# Substitutions in a nanobody designed against cytochrome c oxidase subunit II

The target was cytochrome c oxidase subunit II from Betaproteobacteria, or possibly one domain of it.

Target sequence: MRRIRGGIALLGLLAGLCGGFGPAQDAVKSADKGADKEKVIKIVAQRFKYTPNEIVLKTGPPVVLEITALDFMHGFKVPDLNLRVDLPPGKPTRLRLTPEKAGVYDFLCDNFCGSGHEEMNGRIIVRD

Starting nanobody, numbered sequentially along the chain: DVQLVESGGGLVNPGGSLRLSCAASGRTGSINAMGWFRQAPGKEREFVVAINSFGIIQDAVSLEGRFTISRDNAKNTVYLQINSLRPEDTAVYYCASTSGDNLGDVRKPSSWDYWGQGTLVTVSS

In silico complex, binder last:
Amino acid sequence: MRRIRGGIALLGLLAGLCGGFGPAQDAVKSADKGADKEKVIKIVAQRFKYTPNEIVLKTGPPVVLEITALDFMHGFKVPDLNLRVDLPPGKPTRLRLTPEKAGVYDFLCDNFCGSGHEEMNGRIIVRD
Amino acid sequence: DVQLVESGGGLVNPGGSLRLSCAASGRTGSINAMGWFRQAPGKEREFVVAINSFGIIQDAVSLEGRFTISRDNAKNTVYLQINSLRPEDTAVYYCASTSGDNLGDVRKPSSWDYWGQGTLVTVSS
Repeated sequence: MRRIRGGIALLGLLAGLCGGFGPAQDAVKSADKGADKEKVIKIVAQRFKYTPNEIVLKTGPPVVLEITALDFMHGFKVPDLNLRVDLPPGKPTRLRLTPEKAGVYDFLCDNFCGSGHEEMNGRIIVRD
Repeated sequence: DVQLVESGGGLVNPGGSLRLSCAASGRTGSINAMGWFRQAPGKEREFVVAINSFGIIQDAVSLEGRFTISRDNAKNTVYLQINSLRPEDTAVYYCASTSGDNLGDVRKPSSWDYWGQGTLVTVSS
């Protein structure tokens, strides 16, 4: 599974924006009502797991991953998406993605957190 | 050997909107991510939003989604749409790019290889 890409932001419309970074779906934000259209998936990180550790998405609609570390700093790395972020404790980290291609995208903690660290992983499953 | 040029800054009223542009030139094929930072008077440069080569967007939660990034790959340009502007959004806005895979450190200015000159946004009080 190689990539998750934007189905849908802008009216990009102009799908002709090569790479299909559908600007409309990525650009639709409003302090008022915009948030009630995007699916938000909350993930909790703590030694030595992500909860949930399996996230099922469909191609097309944008989704926000909101990740909170409960105990201390963790990492969230999705190699197939060239994505790596820190998860500082107490503050959510927000990632917006628009899945374009069905597949399985593994994620893992790359910040050493003790014995059991190698078991701290999960996957994003994107279905058509 | 990547050059970044911001444009679109100016004076706006509270509640208004503004769209900034950042055009990249030079060795643009090596760019892995582009993003926006801002620096208010007397404060440190702070992260606003970034987009990587796969279209994954990370934004600062404290900005409540008022700042939206988009990208035109054909023009090697990213845009920052700023909505519902508040006086505390007054700052110089900087575009940055990196060729590294350190998107996880996007909040640190040291993770970014190239910087633009900045464009000033002033929100009247």

All structures and outcomes here were predicted by computer, and none has been checked experimentally.

## Ser53 to Thr, Ile56 to Thr, Ile57 to Gln and Gly104 to Ile

If tested, this variant should come out far behind the starting design. Three substitutions fell in CDR2 and the last in CDR3, and together they left no reliable bound structure. Ile56 had rested against the target's Leu81, Leu83 and Leu97, a greasy patch that polar threonine may suit poorly, although no single change could be blamed.

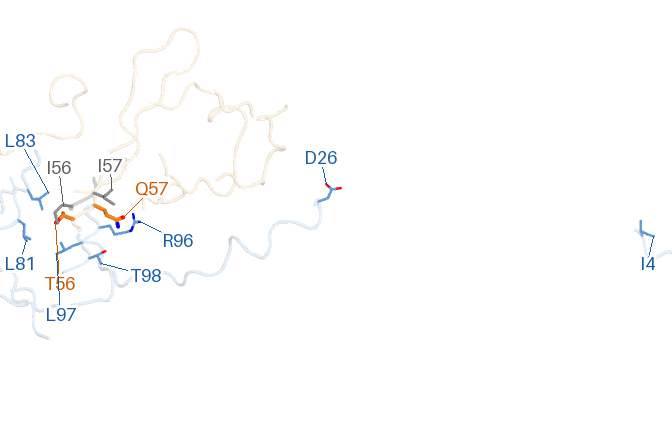
Ile56 to Thr and Ile57 to Gln near target Leu81, Leu83, Arg96 and Leu97, with old side chains gray, new ones orange and target residues blue. Here and below, any dashes link polar atoms that lie close in one sampled model; the text follows the consensus of the predictions, so the two can differ.

## Ser99 to Asp

Against the starting design, this variant lost on predicted affinity. Neither side chain at this CDR3 position made lasting contact with the target, so any effect was probably indirect. The binder moved, bringing its Leu103 against target Lys77 and breaking the hydrogen bond from its Asn52 to the backbone of target Asn82.

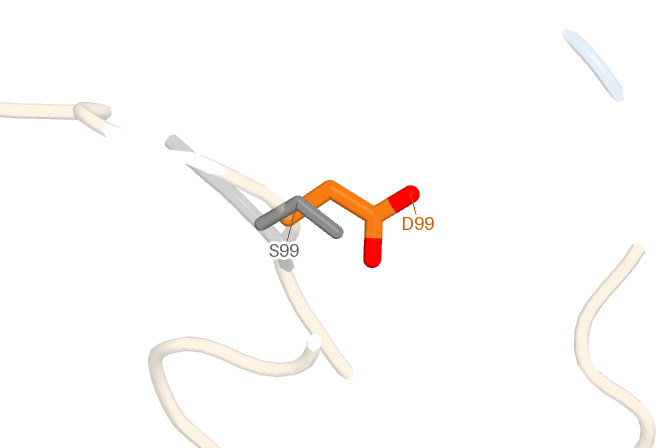
Ser99 to Asp, with the old binder laid onto the new pose and no target residue close enough to draw.

## Phe54 to Trp

With tryptophan at this CDR2 position, the binder was predicted to bind far more loosely. Phe54 had lain against the target's Leu81 and Asn82, whereas the variant could not be placed with confidence. The larger double ring may not have fitted.

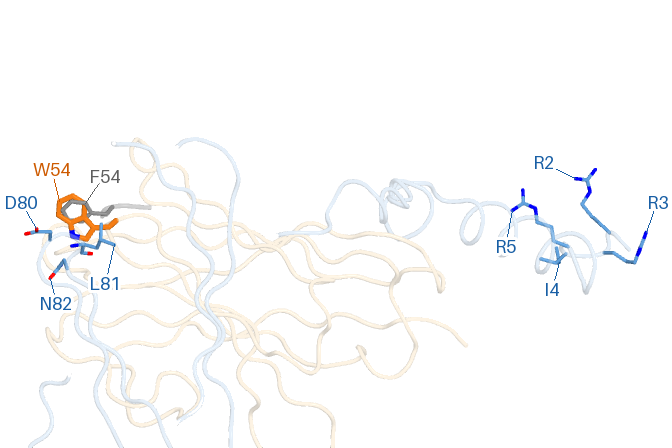
Phe54 to Trp beside target Asp80, Leu81 and Asn82.

## Phe54 to His and Asp59 to Glu

In predicted binding, this CDR2 pair was an improvement, and it became the working design. His54 kept the contacts with target Leu81 and Asn82 and added a hydrogen bond to the backbone of Asp80. Glu59 only grazed target Arg94, where aspartate had formed a salt bridge, and the binder's Asn32 lost its hydrogen bond to target Asn82. A compact ring able to hydrogen-bond plausibly helped, but neither substitution was tried alone.

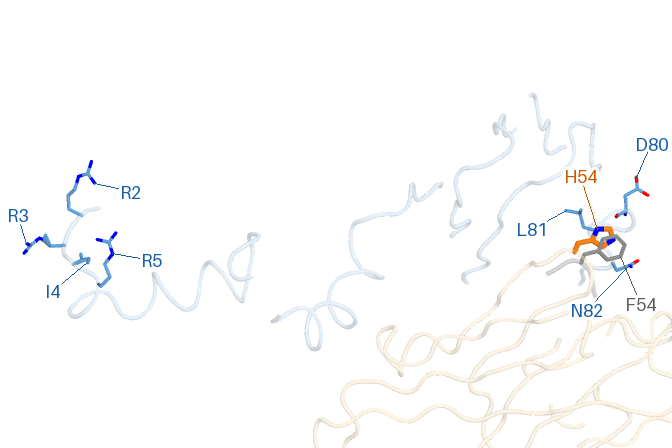
Phe54 to His beside target Asp80, Leu81 and Asn82.

## Gly29 to Ser, Ser99 to Asp, Val106 to Pro and Arg107 to Gln

Predicted binding improved with these substitutions, one in CDR1 and three in CDR3, and all were carried forward. None of the new residues touched the target consistently, and Arg107's hydrogen bonds to target Asp86 and Thr93 disappeared.

The gain may have come from the binder resettling. Its Asp101 made a backbone hydrogen bond with target Arg84, its Ile56 reached target Leu95, and its Asp105 left the like-charged target Asp86. Asp99, unfavorable alone earlier, was at least tolerated in this company.

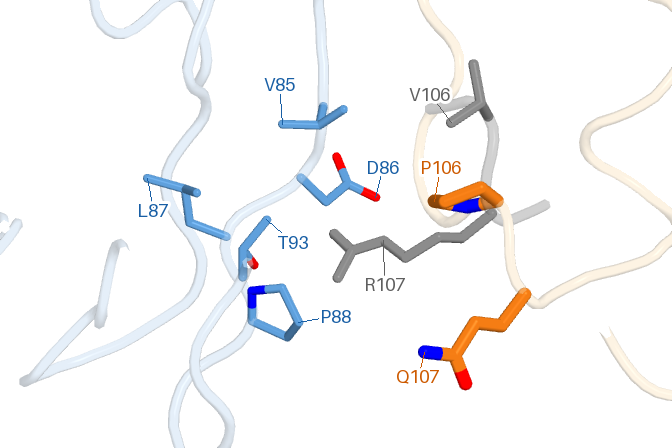
Val106 to Pro and Arg107 to Gln near target Val85, Asp86 and Thr93.

## Ile57 to Leu

In a test, this CDR2 variant would be expected to trail the working design. Leucine kept the backbone hydrogen bond with target Arg96 and also leaned against that residue, but the binder adopted a different pose overall. The local contacts did not explain the loss.

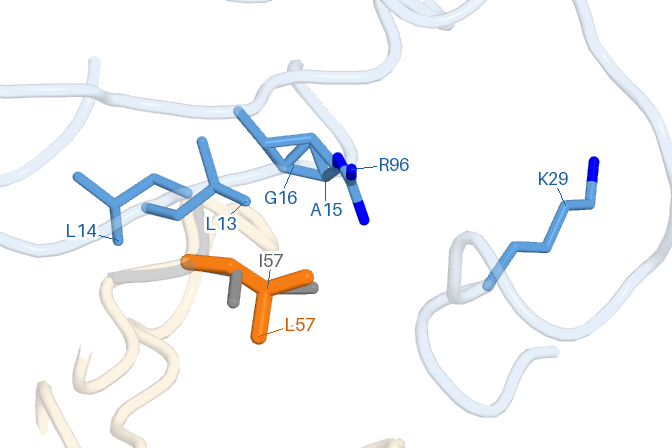
Ile57 to Leu near target Arg96, with the old binder laid onto the new pose.

## Gln58 to Ile

Against the working design, this variant won on predicted affinity by a wide margin and replaced it. Both side chains at this CDR2 position touched target Leu95, but isoleucine offered a wholly hydrophobic partner and favors extended strand conformations.

That may explain why its neighbors settled along the target's strand. The binder's Glu59 gained a backbone hydrogen bond and a salt bridge with target Arg94, and its Ile56 traded target Leu81 for Leu97. The gain came despite His54 losing its hydrogen bonds to the backbone of target Asp80 and Leu81.

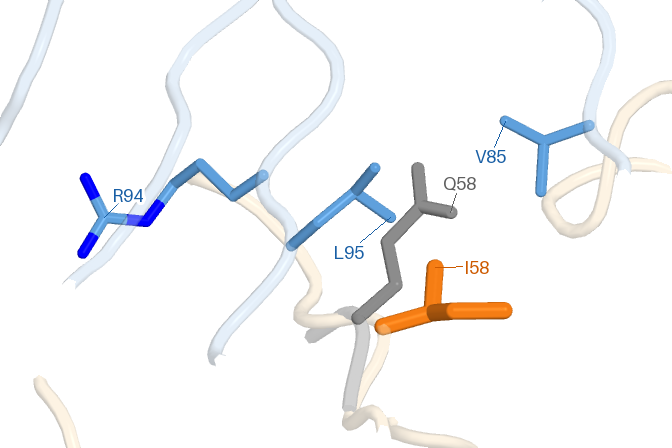
Gln58 to Ile near target Val85, Arg94 and Leu95, with the old binder laid onto the new pose.

## Ile56 to Val, Ile58 to Asp, Leu103 to Gln and Asp113 to Asn

With these CDR2 and CDR3 changes, the binder was predicted to hold the target far more loosely. It moved to another surface, with Val56 against target Phe72 and Cys113 and Asp58 hydrogen-bonded to target Ser115. Putting a charge opposite target Leu95 may have spoiled the original site, though the other substitutions could have contributed.

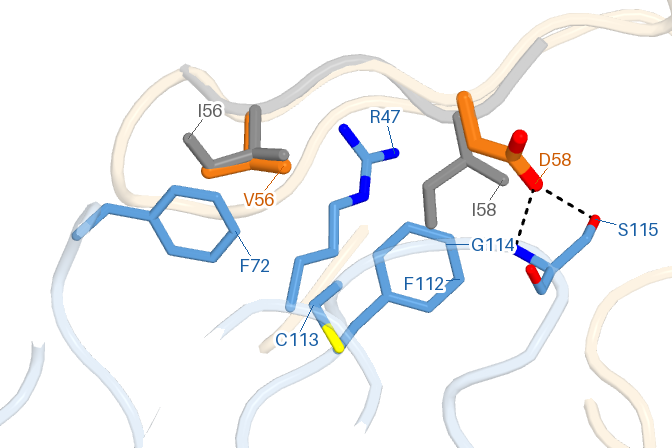
Ile56 to Val and Ile58 to Asp near target Phe72, Phe112, Cys113 and Ser115, with the old binder laid onto the new pose.

## Ile56 to Lys

For predicted binding, this substitution was a long step backward. Ile56 had nestled against target Leu83 and Leu97, and with lysine no dependable complex emerged. Burying a charge among leucines would cost it its surrounding water, which probably explained the result.

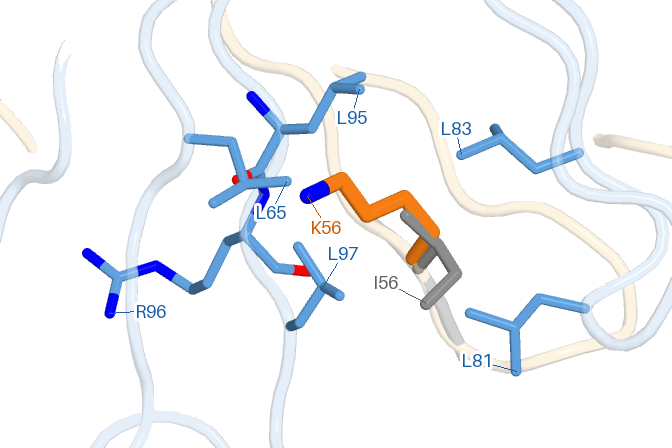
Ile56 to Lys near target Leu83 and Leu97, with the variant laid onto the earlier pose.

## Ile56 to Arg and Asp113 to Ser

Computed binding worsened sharply with this pair. Again the binder had no convincing placement. Asp113 in CDR3 had made no regular target contact, so suspicion fell on arginine, which, like lysine, brought a charge to the target's leucine patch.

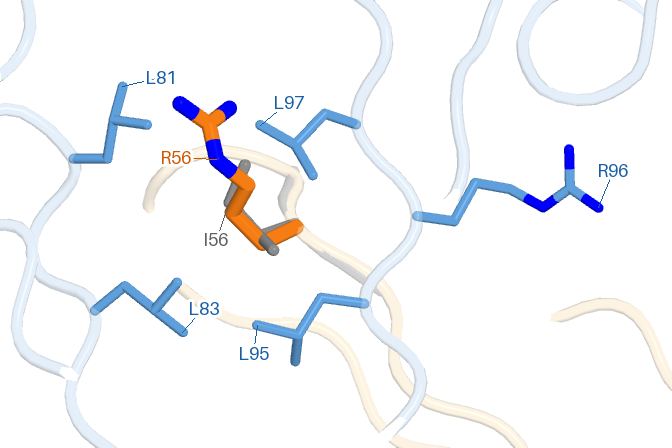
Ile56 to Arg near target Leu83 and Leu97, with the variant laid onto the earlier pose.

## Asp101 to Gln, Leu103 to Glu, Pro106 to Trp and Gln107 to Leu

If tested, this CDR3 variant should fall far behind the working design. Gln101 gave up aspartate's salt bridge with target Lys77 and its contact with Arg84. Glu103 took over the bridge but sat near the like-charged target Asp110, while Trp106 touched target Leu83 where proline had touched Val85. The binder's Gly104 also lost its backbone hydrogen bond with target Asp86. Replacing the salt bridge apparently could not offset the loop's wider rearrangement.

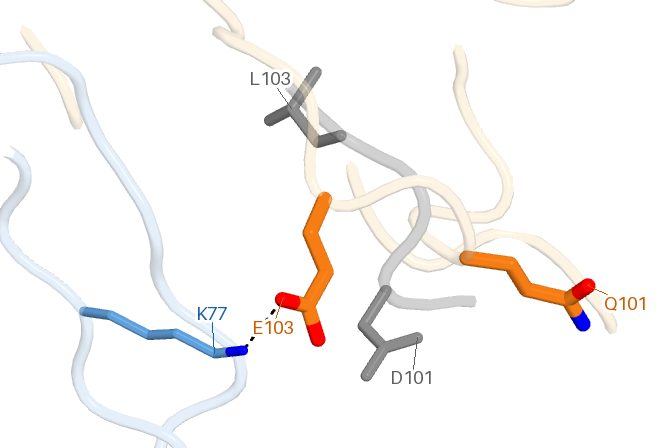
Asp101 to Gln and Leu103 to Glu near target Lys77, with the old binder laid onto the new pose.

## Ile57 to Leu and Leu103 to Ile

This variant roughly tied with the working design on predicted affinity and was not kept. Leu57 preserved isoleucine's contacts with target Arg96. In CDR3, Ile103 formed a backbone hydrogen bond with target Arg84 and rested against Val85, both of which leucine had only brushed. Whether this compensated for Leu57, or the newer background simply tolerated it, remained unclear.

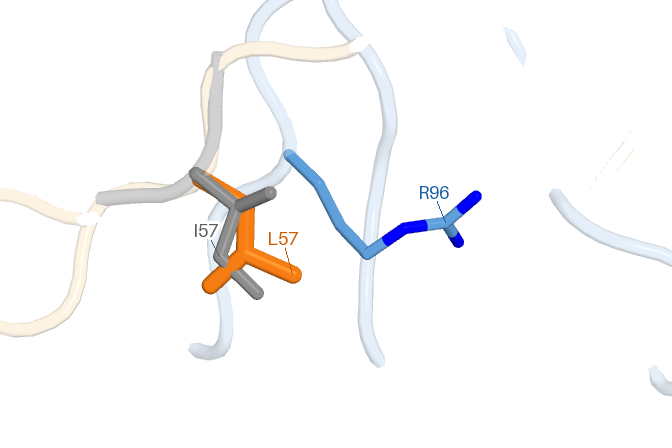
Ile57 to Leu beside target Arg96.

## Ile57 to Thr and Gly104 to Asn

Carrying this pair, the binder was expected to bind far more loosely. Thr57 kept the backbone pairing with target Arg96 but exchanged packing for another hydrogen bond. Asn104 leaned on target Arg84 and lost glycine's backbone bond with Asp86. The binder's Asp105 also met repulsion from target Asp86, and its Asp101 lost the bridge to target Lys77. CDR3 may need glycine's flexibility here, but the substitutions were not separated.

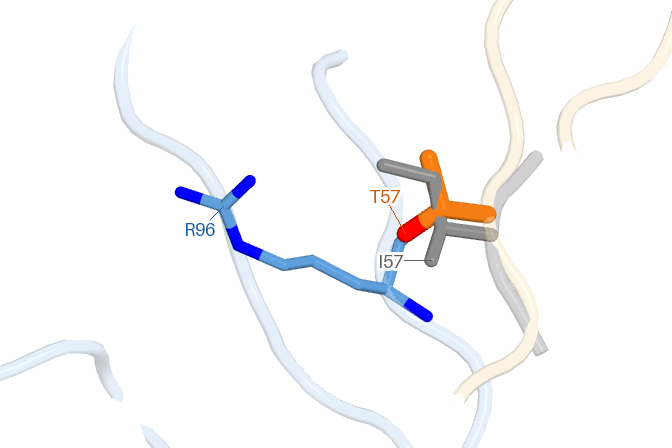
Ile57 to Thr beside target Arg96.

## Ile58 to Glu

In terms of predicted binding, this was a major setback. Isoleucine had covered target Leu95, and glutamate left no trustworthy bound arrangement. Together with the glutamine and aspartate results, this suggested that the position prefers a hydrophobic side chain and tolerates negative charge poorly.

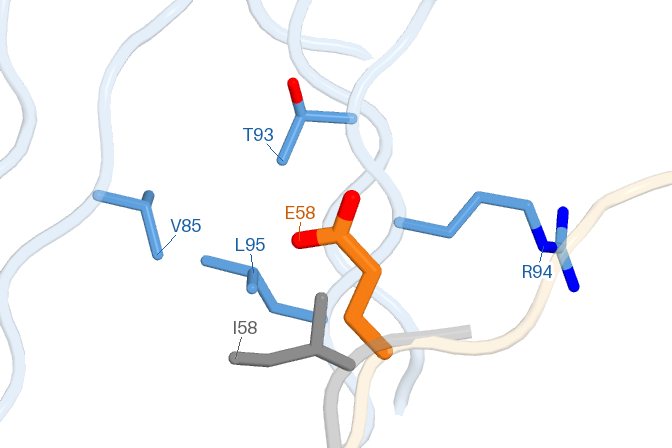
Ile58 to Glu near target Val85, Arg94 and Leu95, with the variant laid onto the earlier pose.

## Gly55 to Leu

Predicted binding held about steady with this CDR2 substitution, and the working design stayed unchanged. Leucine, like glycine, only skimmed target Arg96, while a shift brought the binder's Ile56 against target Leu81. The added bulk seemed to find little to grip.

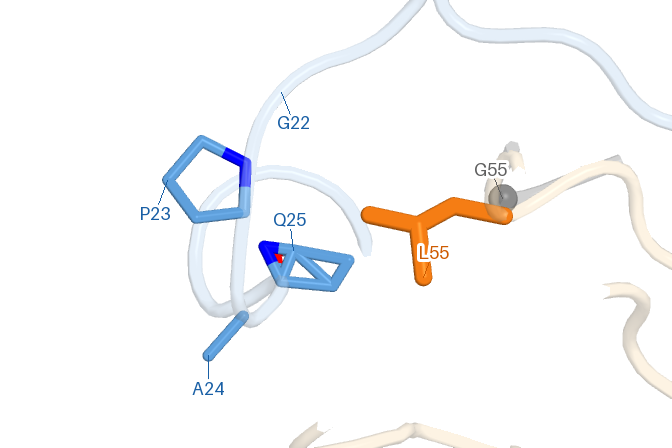
Gly55 to Leu near target Gly22, Pro23, Ala24 and Gln25.

## Glu59 to Tyr

In a test, this variant should rank behind the working design. Although close to the like-charged target Glu38, Glu59 had formed salt bridges with target Arg94 and Arg96 and a backbone bond with Arg94. Tyrosine merely lay against Arg96, and the binder's Asp101 also lost its bridge to target Lys77. A neutral ring seemed a poor exchange for an acid between arginines.

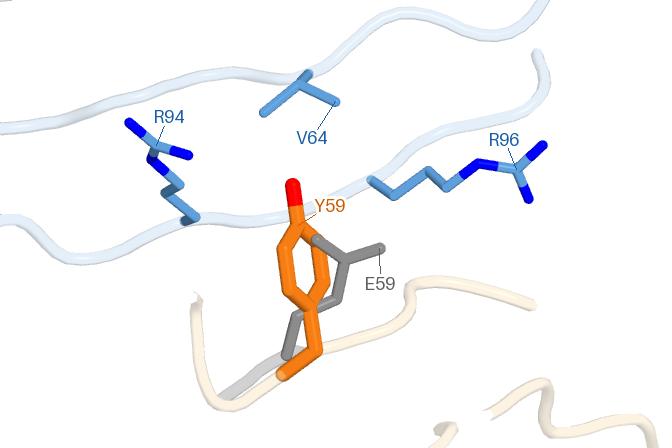
Glu59 to Tyr near target Arg94 and Arg96, with the old binder laid onto the new pose.

## The final design

The best design was the one reached with Gln58 to Ile, which also carried Ser29, His54, Glu59, Asp99, Pro106 and Gln107. It was predicted to bind far better than the start, through a confidently modelled interface.

Final sequence: DVQLVESGGGLVNPGGSLRLSCAASGRTSSINAMGWFRQAPGKEREFVVAINSHGIIIEAVSLEGRFTISRDNAKNTVYLQINSLRPEDTAVYYCASTDGDNLGDPQKPSSWDYWGQGTLVTVSS

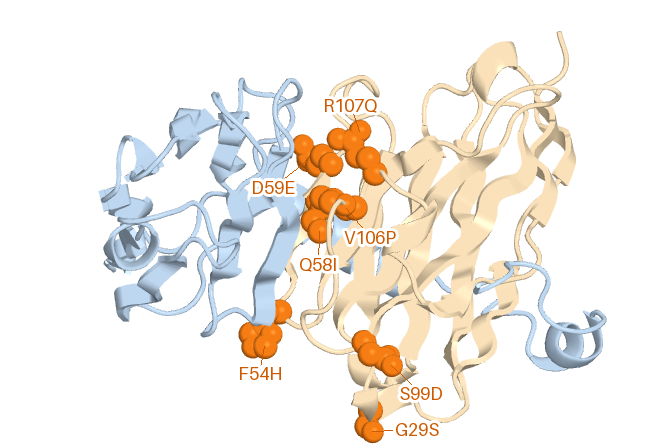
The final complex, with the target pale blue, the binder pale orange and side chains that differ from the start as orange spheres.

## What this target wants

The predictions favor a CDR2 that pairs with the target's strand at Arg94 and Arg96 while covering its leucines. On the binder, that means hydrophobic Ile56 against Leu83 and Leu97, hydrophobic Ile58 against Leu95, Ile57 supplying a backbone hydrogen bond, and acidic Glu59 between the arginines. A modest ring such as His54 suits the target's Leu81 and Asn82, where the binder's Asn32, Asn52 and Ser53 add hydrogen bonds.

In CDR3, the predictions favor Asp101 facing target Lys77, Gly104 pairing with the backbone of target Asp86, and Pro106 against target Val85, though these were only changed in combinations. They argue most clearly against positive charge at binder position 56, negative charge at 58, tryptophan at 54 and replacing the acid at 59 with tyrosine.